Student: The target is sarcosine oxidase subunit gamma from Sphingomonadaceae, with this sequence: MTFDLSIIRLSVDLARHPELKSPLECCFNIRLPDFGELHGDTSTCLGLRASRCDWLLLGSASEMAGRVSGMRAQLAGAPAIITDVSDSFVAVHNVDSVQLATHSAVLLRGDEARPMQIGQVDVMAFCQRGLVTILIPRSYRGAPCWQDLTHKRQ

The starting minibinder is: SELDDYLWDEMEEVVREALKKSNLMKEAFESAREIMKKKVKEKGIEPTEKEFDKLFEENFYMGWWGVRMH

In silico complex, binder last:
């Protein structure tokens, strides 16, 4: 089963607390990316920057639970917040990048992540090694606009 | 930079203002760009067009996510 995806929102103001960057990167074993970048791998921990103070960290539930627990132990009291947002999103895998571009006017070409809008629904899209995933707000999981985005047939 | 910090500080307000006219990201982008150019000028920051456009775009997408997704 490939749907055991954990999504953690890391909130921290690194401009005000630059000393937290290295400890956080050690806890999650990734470099925290800048806007548009992707670092890591969902088999361990994939990171993307959603806003100035927020990163989304993705991985298996067991792997992420261990990393979150370690972060809380090592950085207790630090001004960094972890929120489990796994239930806020549904991941749609195997998205056809050409079909995505026809709906969004954005073609993801390399390893990158960016917010976009599909059928007036705000999503986060990312591409890694030619594999495109979109994170859809869970309340919109049944909207018809997702049906044409994947390669699946019959 | 002074520009990047200012854009960060103001972007969520500017996105909310742009959303009064349209919920479409493309239209909000253009409206927010116009609004922010005026605010930057009134602040006394005088960037080149290229410098402004690069930093505005990155901060807009981050501010958009912050406003629309939480």
């Amino acid at each position: 089963m490939t749907f055991d995806l954990s999504i953690i929102r890391l909130s921290v103001d690194l401009a005000r607390h630059p000393e937290l960057k290295s400890p956080l990167e050690c806890c999650f074993n990734i470099r925290l990316p800048d806007f548009g970048e992707l670092h890591g791998d969902t088999s361990t921990c994939l990171g993307l920057r959603a806003s100035r103070c927020d990163w989304l960290l993705l991985g298996s539930a067991s792997e992420m639970a261990g990393r979150v627990s370690g972060m809380r132990a090592q950085l207790a009291g630090a001004p960094a917040i972890i929120t489990d947002v796994s239930d806020s999103f549904v991941a749609v895998h195997n998205v056809d990048s050409v079909q995505l571009a026809t709906h969004s006017a954005v073609l993801l070409r390399g390893d990158e992540a960016r917010p976009m809008q599909i059928g007036q629904v705000d999503v986060m899209a990312f591409c890694q090694r030619g594999l495109v995933t979109i994170l859809i707000p869970r309340s919109y999981r049944g909207a018809p606009c997702w049906q044409d985005l994947t390669h699946k047939r019959q | 930079s002074e520009l990047d910090d200012y854009l960060w500080d103001e972007m969520e307000e500017v996105v909310r203002e742009a959303l009064k006219k349209s919920n479409l990201m493309k239209e909000a982008f253009e409206s927010a760009r116009e609004i922010m150019k005026k605010k930057v000028k009134e602040k006394g920051i005088e960037p080149t067009e290229k410098e402004f456009d690069k930093l505005f775009e990155e901060n807009f997408y981050m501010g958009w996510w912050g406003v629309r997704m939480h």

Tutor: Every structure and change in binding we discuss is a computational prediction, not an experimental observation.

Student: The first candidate carries A18L. Binder residue A18, in helix 1, has no steady contact with the target. Would the complex be more or less stable?

Tutor: More stable, by prediction, so A18L joins the parent sequence. L18 makes no steady target contact either, so the contacts don't explain the gain. A larger hydrophobic side chain may improve the binder's own packing.

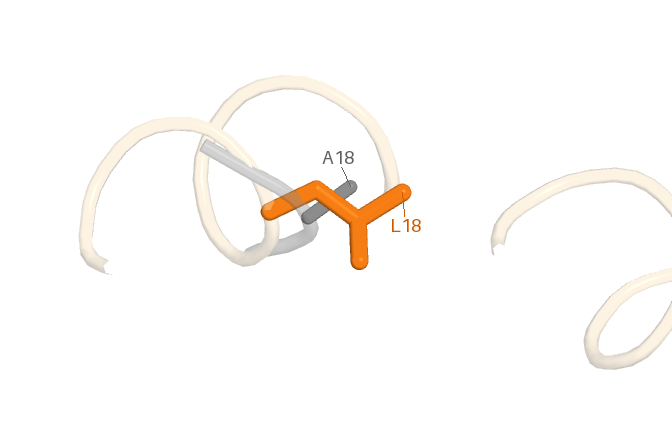
A18L, with the old side chain gray and the new one orange; target residues, blue in close-ups, are too distant to appear here. In every panel, a dashed line is a polar contact in that particular model; only those that persist from model to model count as bonds in the text.

Student: In binder helix 3, W64 lies against the target's D122 and hydrogen-bonds to it. Will the target be bound less tightly after W64F?

Tutor: Yes, predicted binding is far weaker, and no reliable bound arrangement emerges. Phenylalanine is aromatic but smaller, and lacks tryptophan's ring NH, so the hydrogen bond, the broader ring or both probably matter.

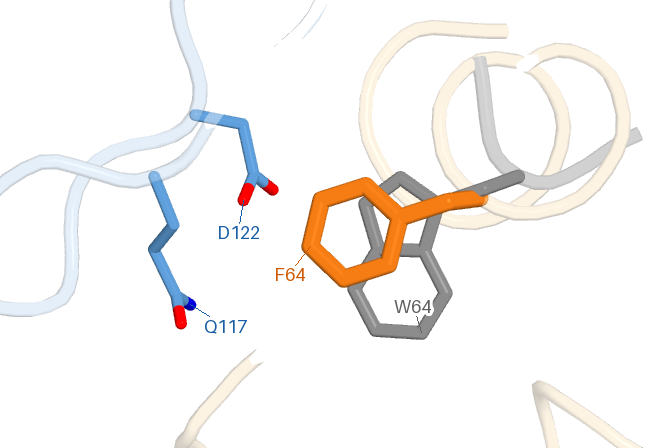
W64F, shown with target residues Q117 and D122.

Student: E27, in binder helix 2, has no lasting target contact. Does E27K improve binding?

Tutor: No, it's predicted to be roughly neutral, and E27 stays. Lysine finds no partner on the target either, which may be why reversing the charge matters so little.

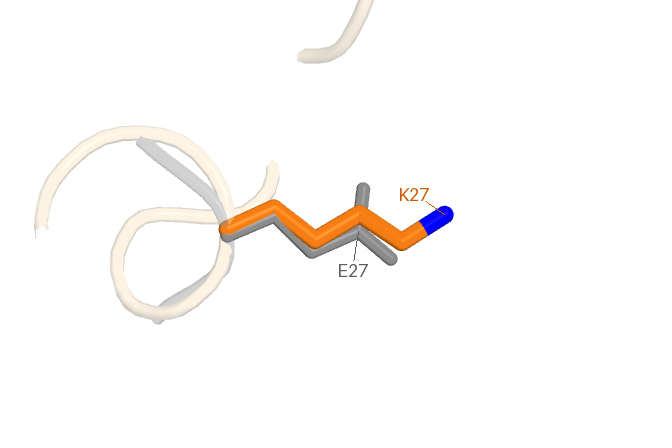
E27K, with no target residue near enough to draw.

Student: W65, in binder helix 3, nestles against the target's A50, F89, P115, V123 and M124. With W65E, would the complex be more or less stable?

Tutor: Far less stable in the prediction, and the binder can't be placed with confidence. Those strand residues form a nonpolar patch, likely a poor home for a charged carboxylate that prefers water.

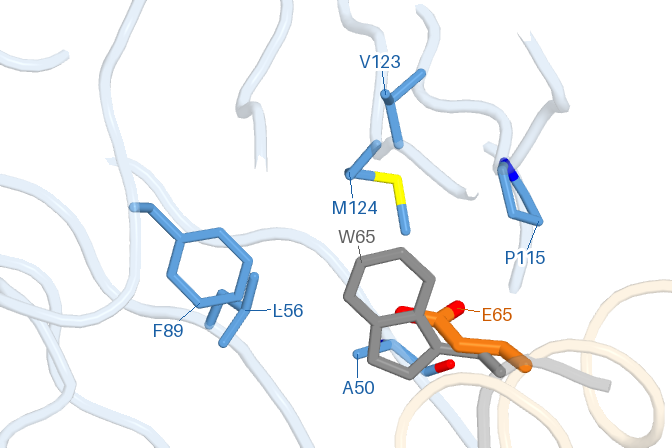
W65E among target residues A50, L56, F89, P115, V123 and M124.

Student: K50, also in binder helix 3, makes no consistent contact with the target. Will K50E loosen binding?

Tutor: No, expected binding is about equally tight, and the parent sequence keeps K50. Glutamate doesn't engage the target either, so the charge here seems unimportant to the interface.

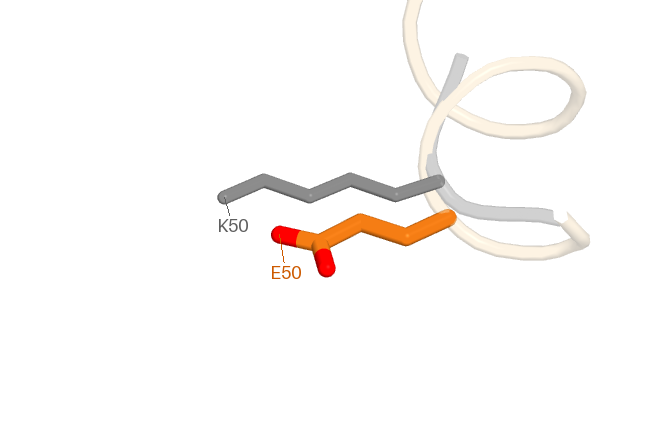
K50E, with no target residue within drawing distance.

Student: The binder's loop residue N23 forms a backbone hydrogen bond with the target's Q117. Does N23Q improve binding?

Tutor: No, the computed effect is roughly neutral, so N23 remains. Q23 makes the same bond, which presumably tolerates a longer side chain because it runs through the backbone.

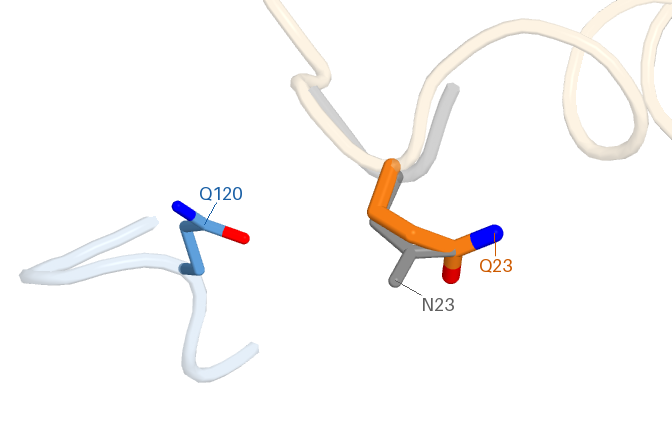
N23Q beside target residue Q120.

Student: M62, in binder helix 3, rests against the target's F35, R49 and S51. If M62A went in, would the complex be more or less stable?

Tutor: Much less stable, the prediction says. A62 still touches F35 and S51 but not R49, and the binder's Y61 loses its packing against F35. Methionine's long side chain probably fills space and supports that neighboring contact.

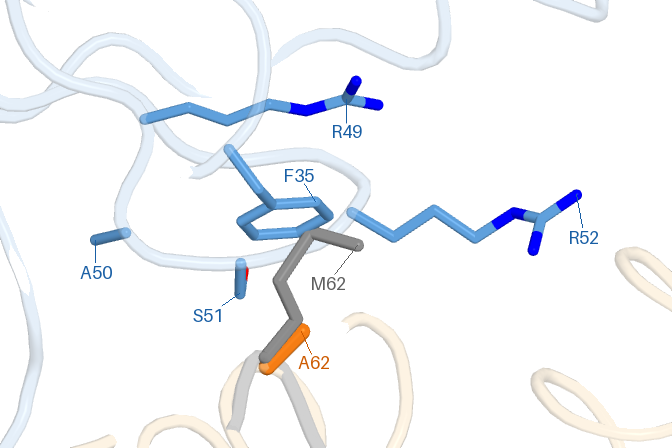
M62A with target residues F35, R49, A50, S51 and R52.

Student: L24, in a binder loop, leans on the target's Q120. Will the target be held less tightly after L24N?

Tutor: No, about equally tightly as modelled, and L24 is retained. N24 gives up the Q120 contact and only grazes the target's Q117, suggesting that leucine's packing here contributes little.

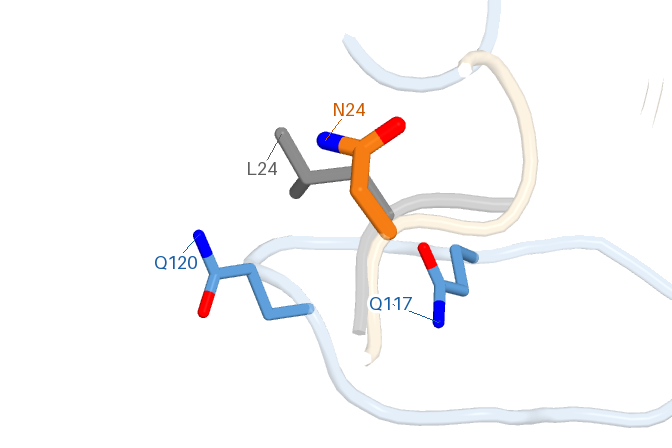
L24N near target residues Q117 and Q120.

Student: Back to the binder's M62, which contacts the target's F35, R49 and S51. Does M62I improve binding?

Tutor: No, it makes predicted binding far worse, leaving no trustworthy placement from which to read contacts. Being hydrophobic is apparently not enough. Alanine is short and isoleucine branches near the backbone, so both may lack methionine's flexible reach.

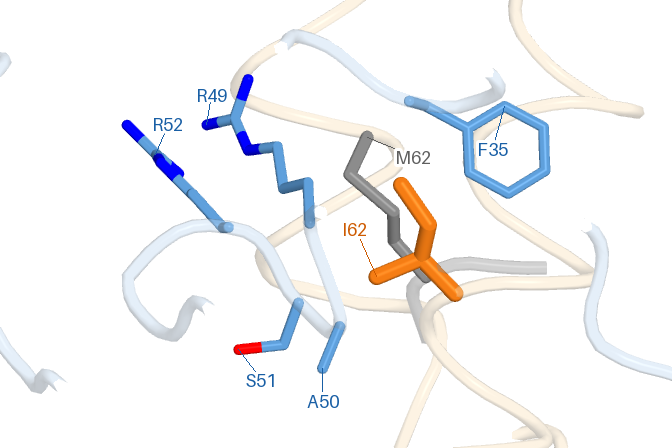
M62I alongside target residues F35, R49, A50, S51 and R52.

Student: In the parent sequence, M69 at the end of helix 3 touches the target's F89. Would M69F make the complex more or less stable?

Tutor: Less stable, according to the prediction. F69 contacts the target's F89, D122 and P137, so the contacts alone don't explain the decline. A rigid ring may fit less comfortably than methionine, even while touching more of the target.

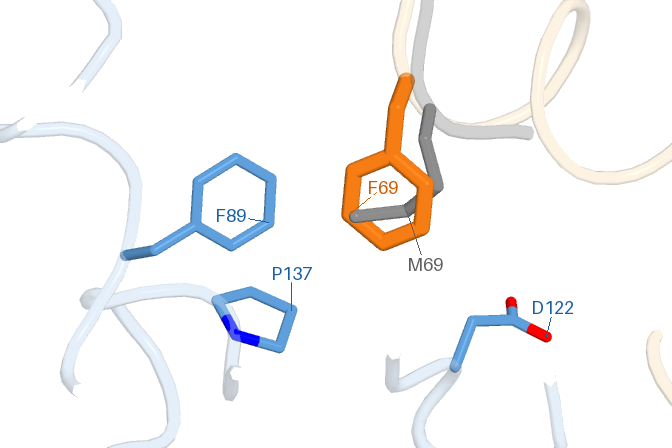
M69F with target residues F89, D122 and P137.

Student: The binder's W65 covers the target's A50, F89, P115, V123 and M124. Will binding be less tight after W65F?

Tutor: Yes, it's expected to be far less tight. F65 keeps A50, P115 and M124 but loses F89 and V123. The smaller ring seems unable to span the patch, so size probably matters as well as nonpolar character.

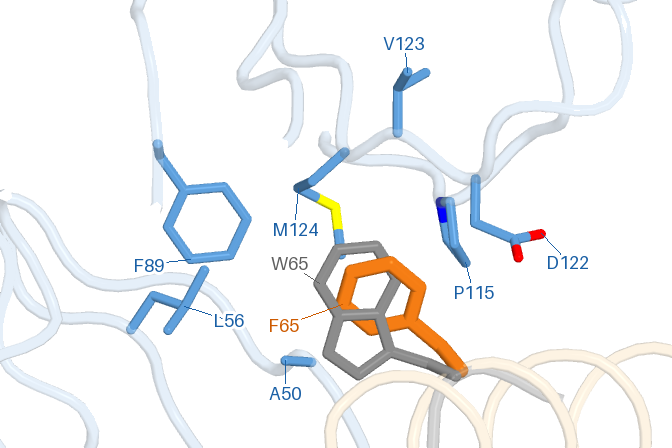
W65F amid target residues A50, L56, F89, P115, D122, V123 and M124.

Student: D4, in binder helix 1, forms a salt bridge with the target's R52 in the starting design, but has no steady contact in the parent sequence. Does D4I improve binding?

Tutor: No, computed binding is far worse. I4 has no steady contact either, so the contacts offer no direct explanation. Perhaps aspartate's negative charge attracts R52 even without a persistent bridge.

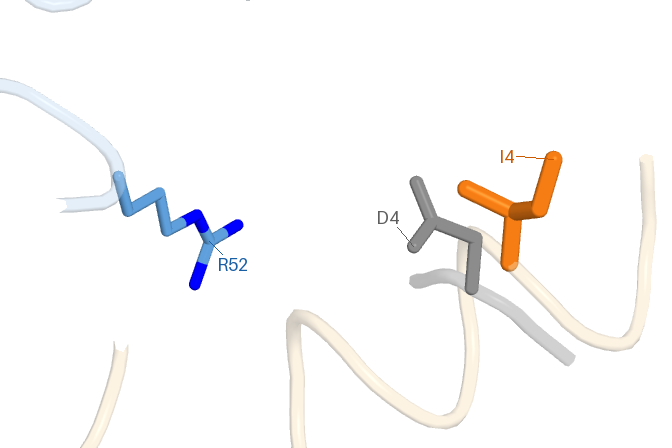
D4I near target residue R52.

Student: E58, in binder helix 3, sits against the target's loop residue F35. With E58S, would the complex be more or less stable?

Tutor: About equally stable by prediction, and E58 stays. Serine still touches F35, so neither glutamate's length nor its charge appears necessary.

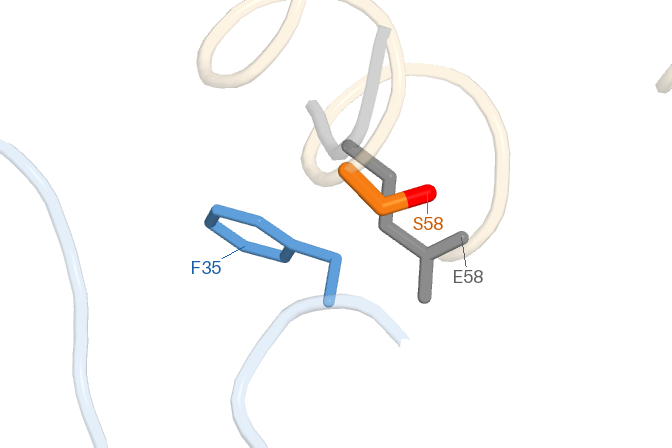
E58S beside target residue F35.

Student: W65M replaces the binder tryptophan that lies on the target's A50, F89, P115, V123 and M124. Will the target be bound less tightly?

Tutor: Yes, far less tightly in the prediction. M65 touches only the target's P115 and D122, and the binder's M69 loses its contact with F89. Since glutamate and phenylalanine also fare badly, the patch likely needs tryptophan's broad, flat surface.

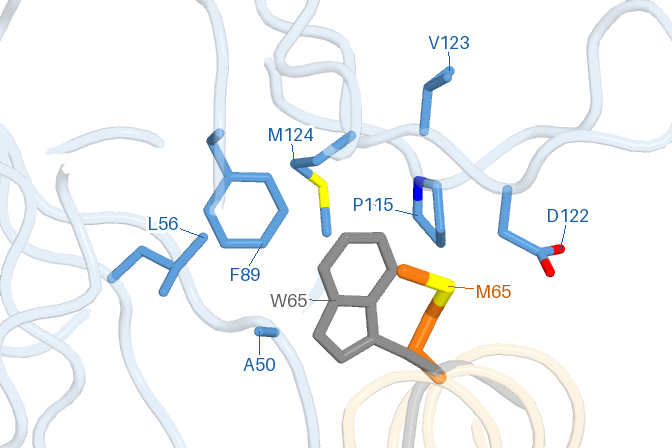
W65M with target residues A50, L56, F89, P115, D122, V123 and M124.

Student: G63, in binder helix 3, has no regular target contact. Does G63A improve binding?

Tutor: No, it's modelled as roughly neutral and isn't carried forward. A63 makes no steady contact either. Alanine generally favors helices more than glycine does, but no clear benefit shows here.

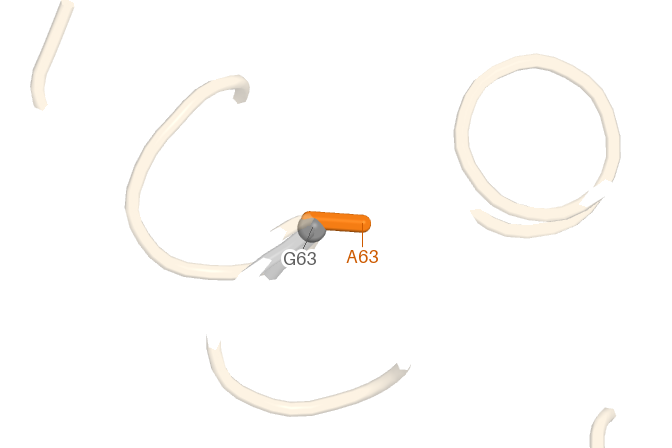
G63A, with no target residue close enough to show.

Student: G66, in the same helix, just brushes the target's S51. If G66H went in, would the complex be more or less stable?

Tutor: More stable, by prediction, so this mutation enters the parent sequence. H66 lightly touches the target's S51 and D54, and the binder's D4 regains its salt bridge with the target's R52. Histidine may suit that polar edge and help settle the binder, though such light contacts leave the cause uncertain.

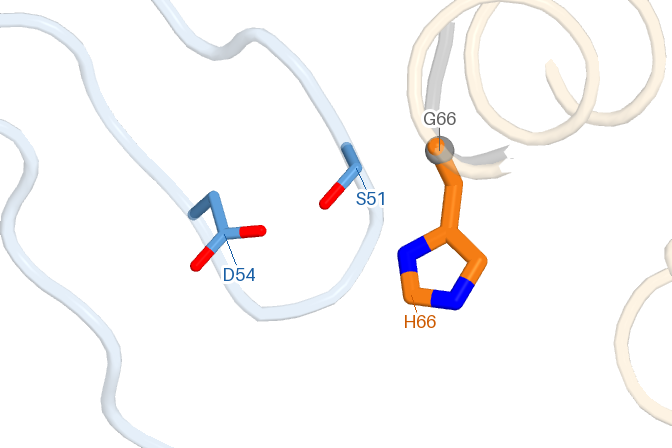
G66H next to target residues S51 and D54.

Student: Which design comes out best overall?

Tutor: The one carrying A18L and G66H, which is predicted to bind far better than the start and has a confidently modelled interface. Its sequence is: SELDDYLWDEMEEVVRELLKKSNLMKEAFESAREIMKKKVKEKGIEPTEKEFDKLFEENFYMGWWHVRMH

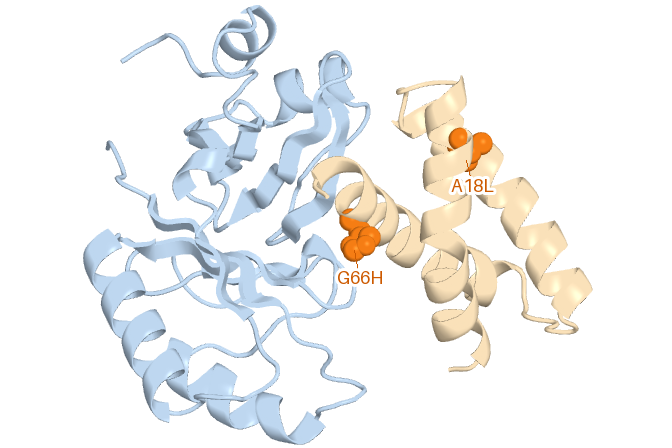
The whole final complex, with the target pale blue, the binder pale orange and the side chains changed by A18L and G66H as orange spheres.

Student: So what does this target want from a binder?

Tutor: The predictions favor an interface carried by binder helix 3. They call for tryptophan at 65 to cover the target's nonpolar patch, tryptophan at 64 to hydrogen-bond with its D122, and flexible methionine at 62 against its F35, R49 and S51. Methionine is also preferred to phenylalanine at 69. The binder's Y61 hydrogen-bonds to the target's R114, its R68 forms a salt bridge with D122, and its M25 lies against the target's M116 and Q117, but no candidate tests these.

Elsewhere on the binder, they favor aspartate at 4, near the target's R52, leucine over alanine at 18, and histidine over glycine at 66. The mutations tried at 23, 24, 27, 50, 58 and 63 make little difference. The predictions argue against shrinking either interface tryptophan in helix 3, putting a negative charge at 65, shortening or branching the side chain at 62, and trading the acid at 4 for a hydrophobic residue.